# Replacements in a minibinder against a Cytophagales outer membrane protein

The target is an outer membrane protein beta-barrel domain-containing protein from Cytophagales.

Target sequence: MKKITLLLLFLCAGFTSMAQVEIGLQLSPTVSGNRFIAEDRYNFNKENNNLRLGVGVIADYFFAQNYAFSTGLMYRSKGAEISYTETDDSGVARSSKDDIAVQYIELPLTLKLFTNEVAPGTILYFQVGGSLNTKVAAQVNDKKVINGEKVIKRFNIFEADAKLGGGAEFQLGQSTKVFAGLTYHRGLTDIDDFYEKKFGDKNISVKNNGVSLDFGLKF

Starting minibinder sequence: DHKETQLEYKIRISFTSFLIKLLEKEDEELKGENIGLRIVIRIFRRMRRILIRRLEEEIRRERIDKLNN

Modelled complex:
């Protein structure tokens, strides 16, 4: 541990002498949804995309003039309203709705590519990568407990997604930039195994997706 | 220019304050039960305090520079 810590400190010192770190505060309103892989007989449907929020800190480490590795710490809510058909204990089919919301702490891990100035004080950027997410809270139909069991237990501890996006940065002064962009988030892992267990079908898969508007300040 | 630098800090403080308000509204809707959200709010409040101190330092630097001219 001490040798690894010392190596990391040495590497950080070297990068600091050759490159610049920009810290940012980000607000990301997100149109959030889910994707389903299931047989048609379950009648899984997306009822509504939900407007969700991401807020956090980003850090862009420039390892070259126009290239940065971007990371941070984000708080993101994800999820949407779904419906499906289920059979009750009496054998009667009925339609059910679940409004799914899961709150995550997110570690984004992206590569940002920046243009040279396209106008005075204005650059464009593109980003690609993903994130690692861990759940911190969950609600289904605005409830934290259903049938005596916490709903957060339904959801996987970790989720991973892919990110693809871009935007612009505008110089606002000597040391402050405003940025605005769009990012597509595509879940790579299942959010739960609840519906697999509910219907006894291992082929049921539910994943997050969304499109965010990313606004903020870098300095 | 001292005034431009002060304006930059004021903008950072205002944006941070706006973000804190949004997070506090979300925390109220979750009835204060989300530990992760409370940690994020605490981080942002500390960042806001740091920015306020830096603005105060910049105002002090301007005052000193005026006395020297």
């Amino acid at each position: 541990m001490k040798k690894i810590t010392l190596l990391l400190l040495f590497l950080c010192a070297g990068f600091t002498s050759m490159a610049q770190v920009e810290i940012g505060l980000q607000l990301s309103p997100t149109v959030s949804g889910n994707r389903f892989i299931a047989e048609d007989r379950y009648n899984f449907n997306k009822e509504n995309n939900n407007l969700r929020l991401g807020v956090g800190v980003i850090a862009d480490y420039f390892f070259a003039q126009n290239y940065a590795f971007s990371t941070g710490l984000m708080y993101r809510s994800k999820g949407a309203e779904i419906s499906y058909t289920e059979t009750d204990d009496s054998g009667v089919a009925r339609s059910s709705k679940d409004d799914i919301a899961v709150q995550y702490i997110e570690l984004p891990l992206t590569l940002k590519l920046f243009t040279n100035e396209v106008a005075p004080g204005t650059i464009l950027y593109f980003q690609v990568g993903g994130s690692l997410n861990t759940k911190v809270a969950a609600q289904v139909n605005d409830k934290k407990v259903i049938n005596g069991e916490k709903v957060i237990k339904r959801f996987n501890i970790f989720e991973a997604d892919a990110k693809l996006g871009g935007g612009a940065e505008f110089q606002l002064g000597q040391s402050t930039k405003v940025f605005a962009g769009l990012t597509y988030h595509r879940g790579l892992t299942d959010i739960d195994d609840f519906y697999e267990k509910k219907f006894g079908d291992k082929n049921i898969s539910v994943k997050n997706n969304g499109v965010s508007l990313d606004f903020g300040l870098k300095f | 220019d001292h005034k431009e630098t002060q304006l930059e800090y004021k903008i950072r403080i205002s944006f941070t304050s706006f973000l804190i308000k949004l997070l506090e509204k979300e925390d109220e809707e979750l009835k204060g039960e989300n530990i992760g959200l409370r940690i994020v709010i605490r981080i942002f409040r500390r960042m806001r305090r740091i920015l306020i101190r830096r603005l105060e330092e910049e105002i002090r630097r301007e005052r000193i520079d005026k006395l020297n001219n």

Binding was never measured; every structure and outcome here is a computational prediction.

## Round 1: L19Q

Leu19, in the binder's first helix, becomes glutamine; its contacts are unknown because the starting design cannot be placed reliably. Predicted affinity increases sharply, making this the baseline, the design to beat. Gln19 hydrogen-bonds to the backbone of target Gln26 and Gly56 and rests against Leu27 and Val55. Its amide probably fixes the helix against these strands in a way leucine cannot.

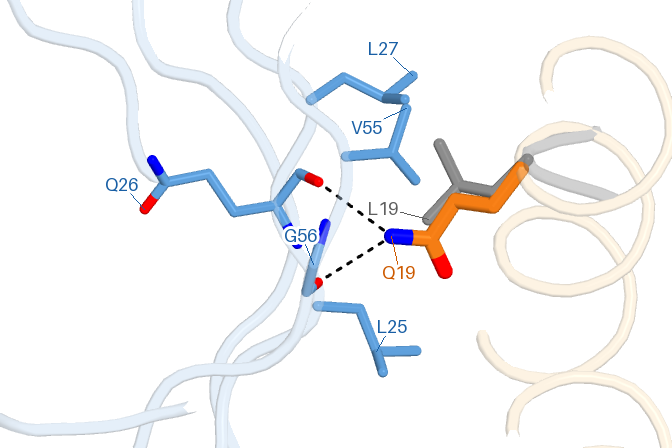
L19Q, with the old binder laid onto the new pose: old side chain gray, new one orange, and target Leu25, Gln26, Leu27, Val55 and Gly56 blue. These views use one predicted model apiece and draw its polar contacts as dashes; the text goes by what most predictions agree on, which may be fewer bonds.

## Round 2: T5L

Thr5, early in the first helix, has no consistent target contact. With leucine there, the design is a far better predicted binder and becomes the baseline. Leu5 only grazes target Ser175, so contacts hardly explain the gain. Leucine may simply suit a helix better than beta-branched threonine.

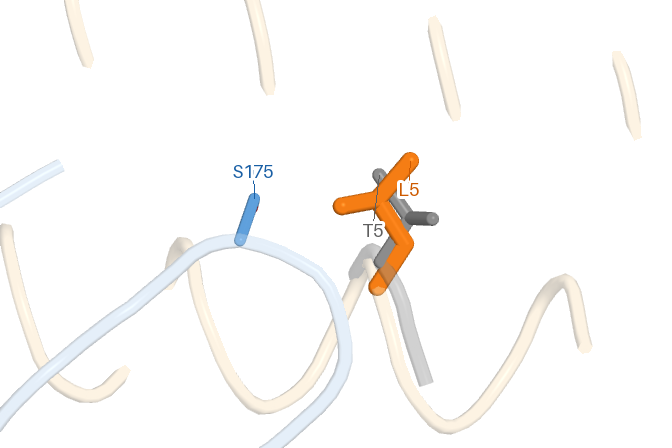
T5L beside target Ser175.

## Round 3: D1P and L51Y

The binder's terminal Asp1 brushes target Gln174, while Leu51, in the second helix, has no regular target partner. The pair of replacements greatly underperforms in silico and is dropped. Pro1 makes a backbone hydrogen bond to target Gln174 and Tyr51 meets target Phe219, but binder Arg12 loses its bond to the backbone of target Ser175. That loss may matter, though neither replacement can be singled out.

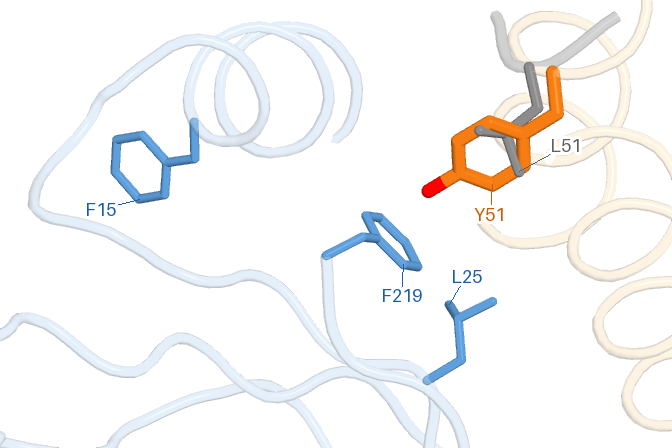
L51Y with target Phe15, Leu25 and Phe219.

## Round 4: K21A

Lys21, in the first helix, makes no lasting contact with the target. Trimming it to alanine leaves predicted affinity about level, and the baseline stands. Ala21 is equally uninvolved, which probably explains the tolerance.

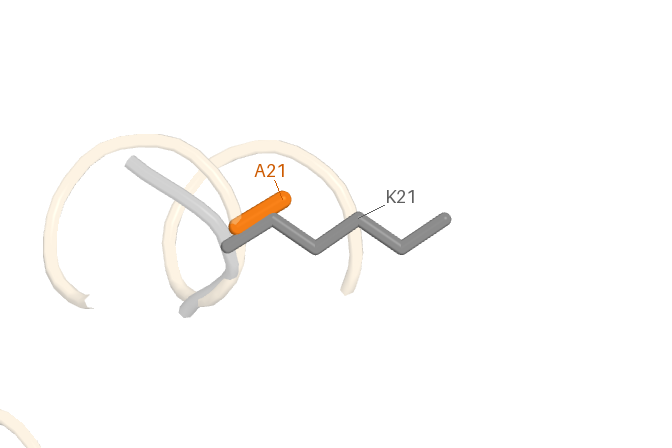
K21A, with no target residue near enough to draw.

## Round 5: F18I

Phe18 of the first helix lies against target Leu27. The isoleucine variant performs much like the baseline in silico and is not kept. Ile18 scarcely reaches Leu27, suggesting that close packing here contributes little.

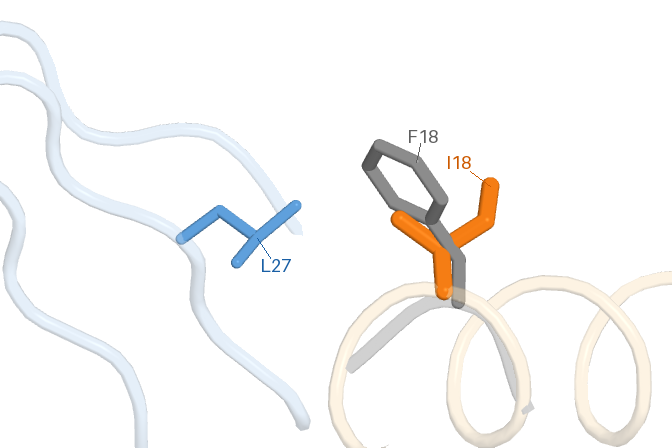
F18I beside target Leu27.

## Round 6: F15L and F18L

In the first helix, Phe15 covers target Leu25, Gln26, Leu27, Phe215, Gly216 and Leu217, and Phe18 also meets Leu27. Changing both to leucine is predicted to destabilize the complex severely, so both rings stay. Leu18 still contacts target Leu27, but Leu15 loses target Gln26 and Phe215. Since position 18 tolerated isoleucine, reduced coverage at 15 is the likelier cause, although it is not tested alone.

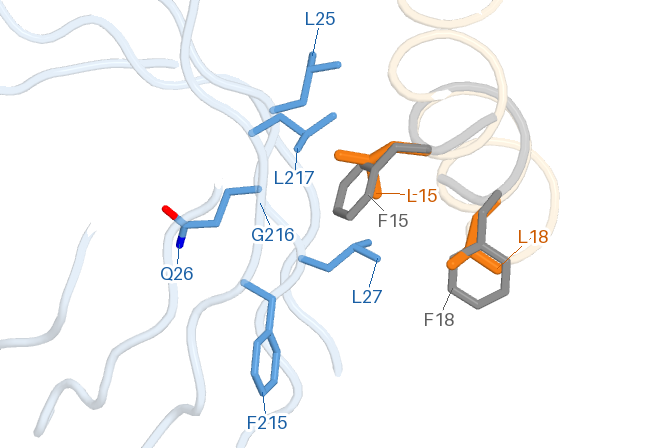
F15L and F18L with target Leu25, Gln26, Leu27, Phe215, Gly216 and Leu217.

## Round 7: M47L

Met47, in the second helix, sits against target Val57. Leucine is expected to bind about as well, and the baseline is unchanged. Leu47 gives up Val57 for a glancing contact with target Leu25, so methionine's particular reach seems dispensable.

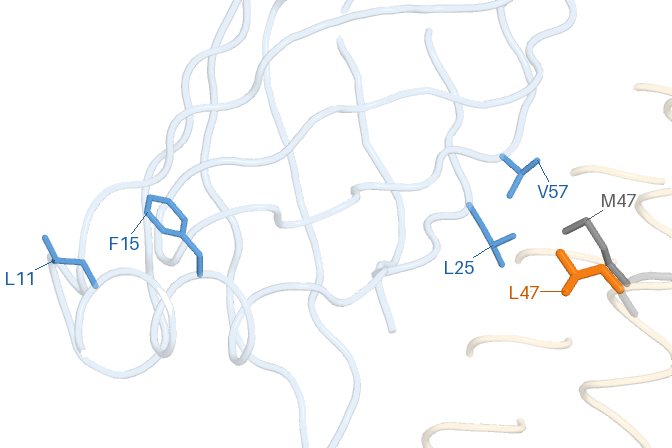
M47L with target Leu11, Phe15, Leu25 and Val57.

## Round 8: E4N

Glu4, near the start of the first helix, leans on target Gln174. Asparagine gives a poorer predicted binder and is discarded. Asn4 holds no consistent contact, and distant binder Asn34 loses its hydrogen bond to target Tyr75. Asparagine may be too short to reach the target loop, and it is also less favorable in a helix.

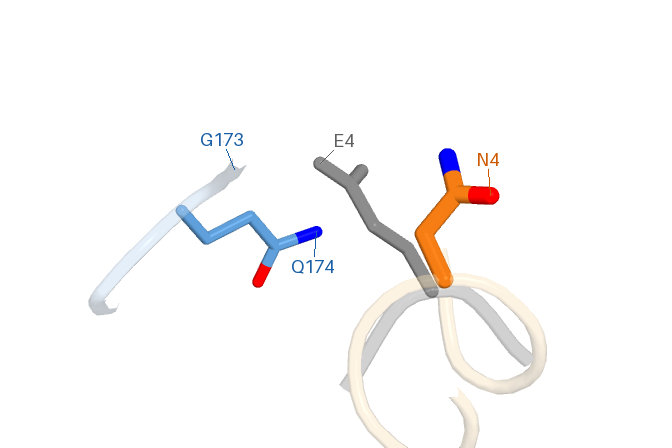
E4N near target Gly173 and Gln174.

## Round 9: L51F

Binder Leu51, which does not regularly reach the target, becomes phenylalanine. Predicted affinity decreases, and the baseline keeps leucine. Phe51 does contact target Leu25 and Phe219, so the contacts leave the decline unexplained. Perhaps the ring is hard to accommodate among its present neighbors.

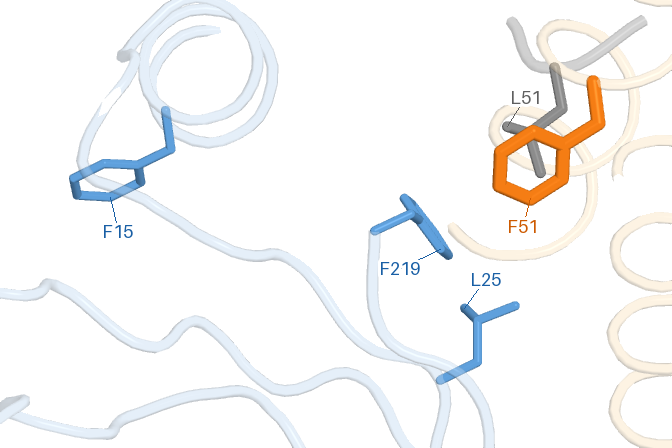
L51F with target Phe15, Leu25 and Phe219.

## Round 10: R12M and Q19L

Binder Arg12 hydrogen-bonds to target Ser175 and Thr176 and lies against Phe219; binder Gln19 bonds to the backbone of target Gln26 and Gly56. With both replaced, the design is expected to be a much weaker binder and is set aside. It can no longer be docked with confidence. Both new side chains lack the polar groups that probably position the helix. Reverting to Leu19 might suffice to explain this, so the separate importance of Arg12 remains uncertain.

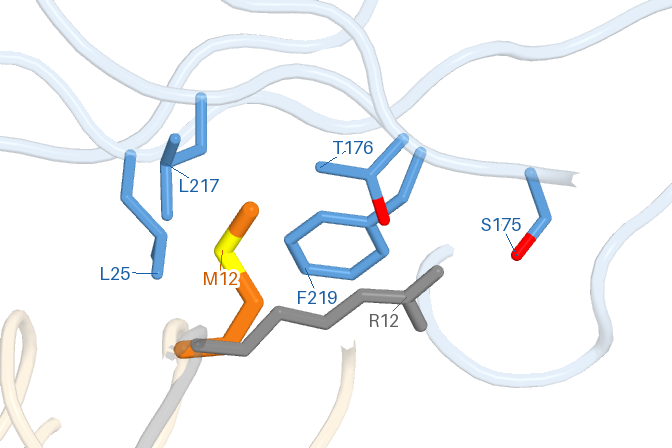
R12M, with the variant laid onto the earlier pose, among target Leu25, Ser175, Thr176, Leu217 and Phe219.

## Round 11: F44L and L51F

In the second helix, Phe44 rests on target Gly56, while Leu51 lacks a consistent target partner. Exchanging their side chains outperforms the baseline in silico, and both replacements are carried forward. Leu44 contacts target Val57, and Phe51 meets target Phe219.

The first helix adjusts too. Binder Thr16 gains contact with target Leu25, while binder Glu26 and the Glu29 backbone hydrogen-bond to target Tyr75 and Lys144, respectively. Binder Leu22 leaves target Leu27 and Leu53, and binder Glu33 loses its salt bridge to target Lys144.

Because L51F alone was unfavorable, F44L makes the difference in this pairing, perhaps by letting the helices settle with room for Phe51. Whether F44L helps alone is untested.

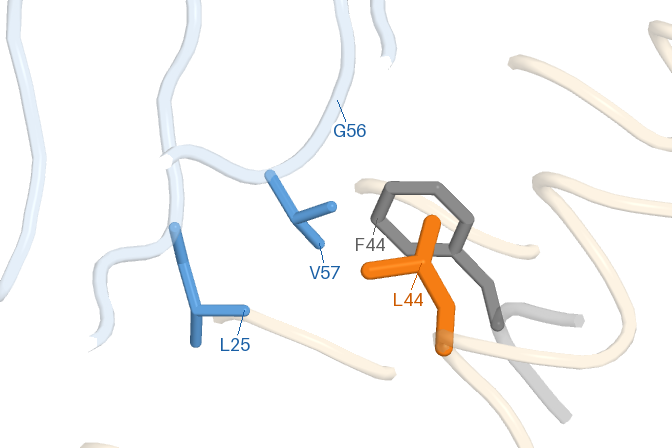
F44L with target Leu25, Gly56 and Val57.

## Round 12: L5E

Binder Leu5 skims target Gln174 and Ser175. Glutamate makes a comparable predicted binder, so leucine stays. Glu5 has no persistent contact; binder Phe15 gains target Gln26, while binder Asp1 loses its bond, and Glu8 its packing, with target Gln174. Glutamate and leucine both favor helices, supporting the idea that helix formation matters more here than hydrophobic contact.

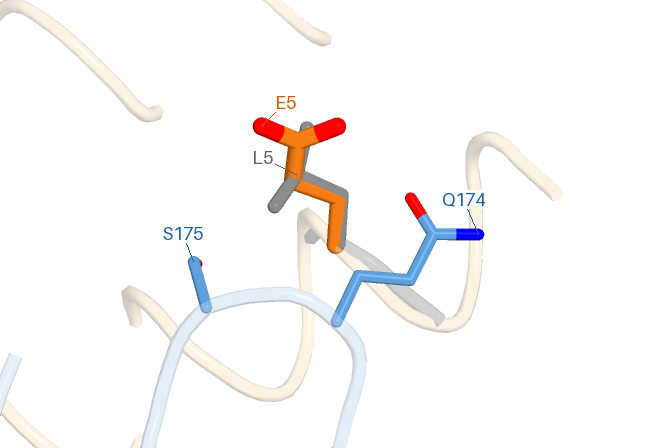
L5E near target Gln174 and Ser175.

## Round 13: T16S and E29K

In the first helix, Thr16 contacts target Leu25, and the Glu29 backbone bonds to target Lys144. The replacements are predicted to leave the complex about as stable, and neither is adopted. Ser16 only brushes Leu25, while Lys29 preserves the bond. A main-chain interaction can plausibly survive even a charge reversal.

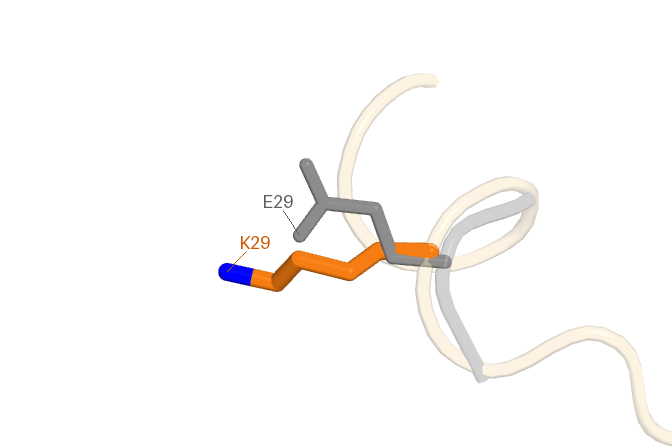
E29K, with no target residue close enough to show.

## Round 14: I35P and G36L

At the start of the second helix, Ile35 meets target Met1, and Gly36 just reaches target Ile105. Predicted affinity hardly moves with the pair, and the baseline holds. Pro35 loses Met1, Leu36 settles against Ile105, and binder Phe15 picks up target Gln26. The changes may offset each other, or these positions may matter little.

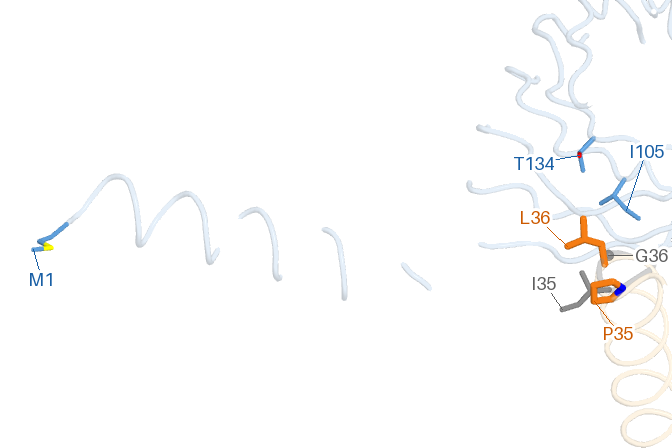
G36L and I35P with target Met1, Ile105 and Thr134.

## Round 15: E8S and Q19N

Binder Glu8 hydrogen-bonds to the backbone of target Gln174, Ser175 and Thr176, and to the latter two side chains. Binder Gln19 bridges the backbone of target Gln26 and Gly56. Shortening both yields a far poorer predicted binder, which is rejected.

Ser8 still bonds to target Ser175 and Thr176, and Asn19 still touches target Val55, but neither bonds to the target backbone. Other contacts shift, including loss of the one between binder Leu23 and target Tyr75. Polarity without reach appears insufficient, though the two effects cannot be separated.

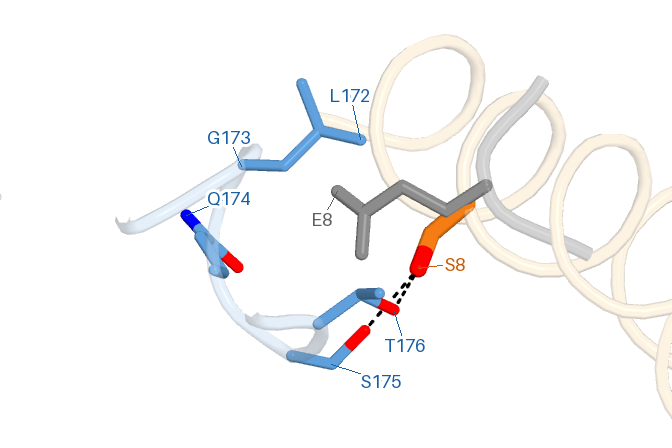
E8S beside the target segment from Leu172 to Thr176.

## Round 16: E8T and Q19V

Binder Glu8, bonded to the target loop around Ser175, becomes threonine, and Gln19, bonded to the target strands, becomes valine. Predicted affinity decreases steeply, and the baseline remains. No reliable placement emerges, so new contacts cannot be assigned. These short, beta-branched residues probably miss the backbone bonds and may also weaken the helix.

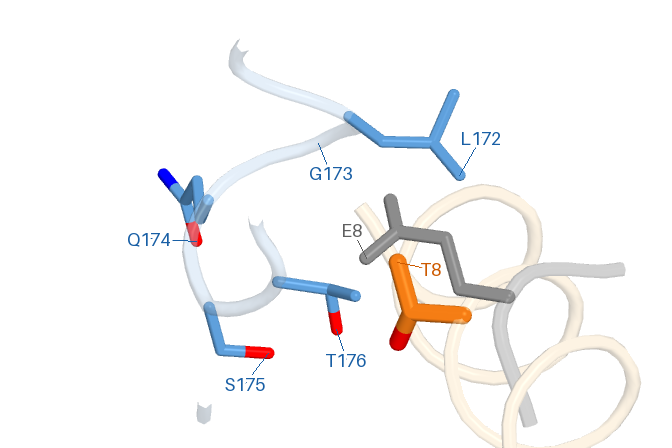
E8T beside the target segment from Leu172 to Thr176.

## The design with T5L, L19Q, F44L and L51F

The best design comes from round 11. It has a confidently modelled interface and is expected to be a much stronger binder than the start.

Final sequence: DHKELQLEYKIRISFTSFQIKLLEKEDEELKGENIGLRIVIRILRRMRRIFIRRLEEEIRRERIDKLNN

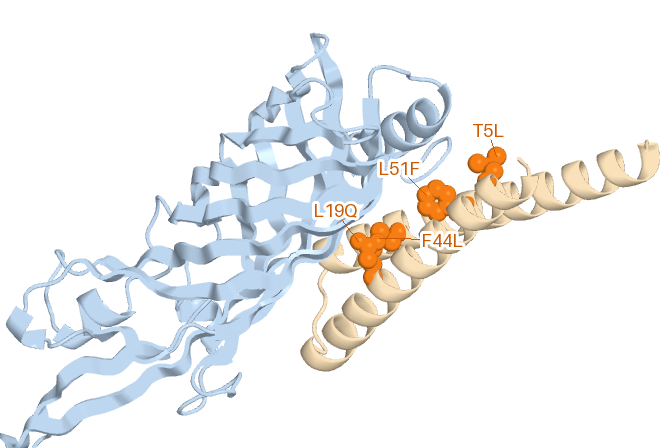
The whole final complex, target pale blue and binder pale orange, with side chains that differ from the start as orange spheres.

## What this target wants from a binder

The predictions favor a helix whose long polar side chains reach the target backbone on either side of a hydrophobic patch. Binder Gln19, bonding to target Gln26 and Gly56, has the clearest support. Binder Glu8 and Arg12 hold the loop around target Ser175, and aromatic Phe15 covers target Leu25, Gly216 and Leu217, though these binder residues were only changed in pairs.

On the binder's periphery, the predictions prefer glutamate to asparagine at 4 and a good helix former at 5. In the second helix, they favor Leu44 with Phe51, facing target Val57 and Phe219. Binder positions 16, 18, 21, 29, 35, 36 and 47 tolerate some change.

They disfavor shortening the polar anchors or making them hydrophobic, shrinking Phe15 and Phe18 together, and adding a ring at 51 while Phe44 remains.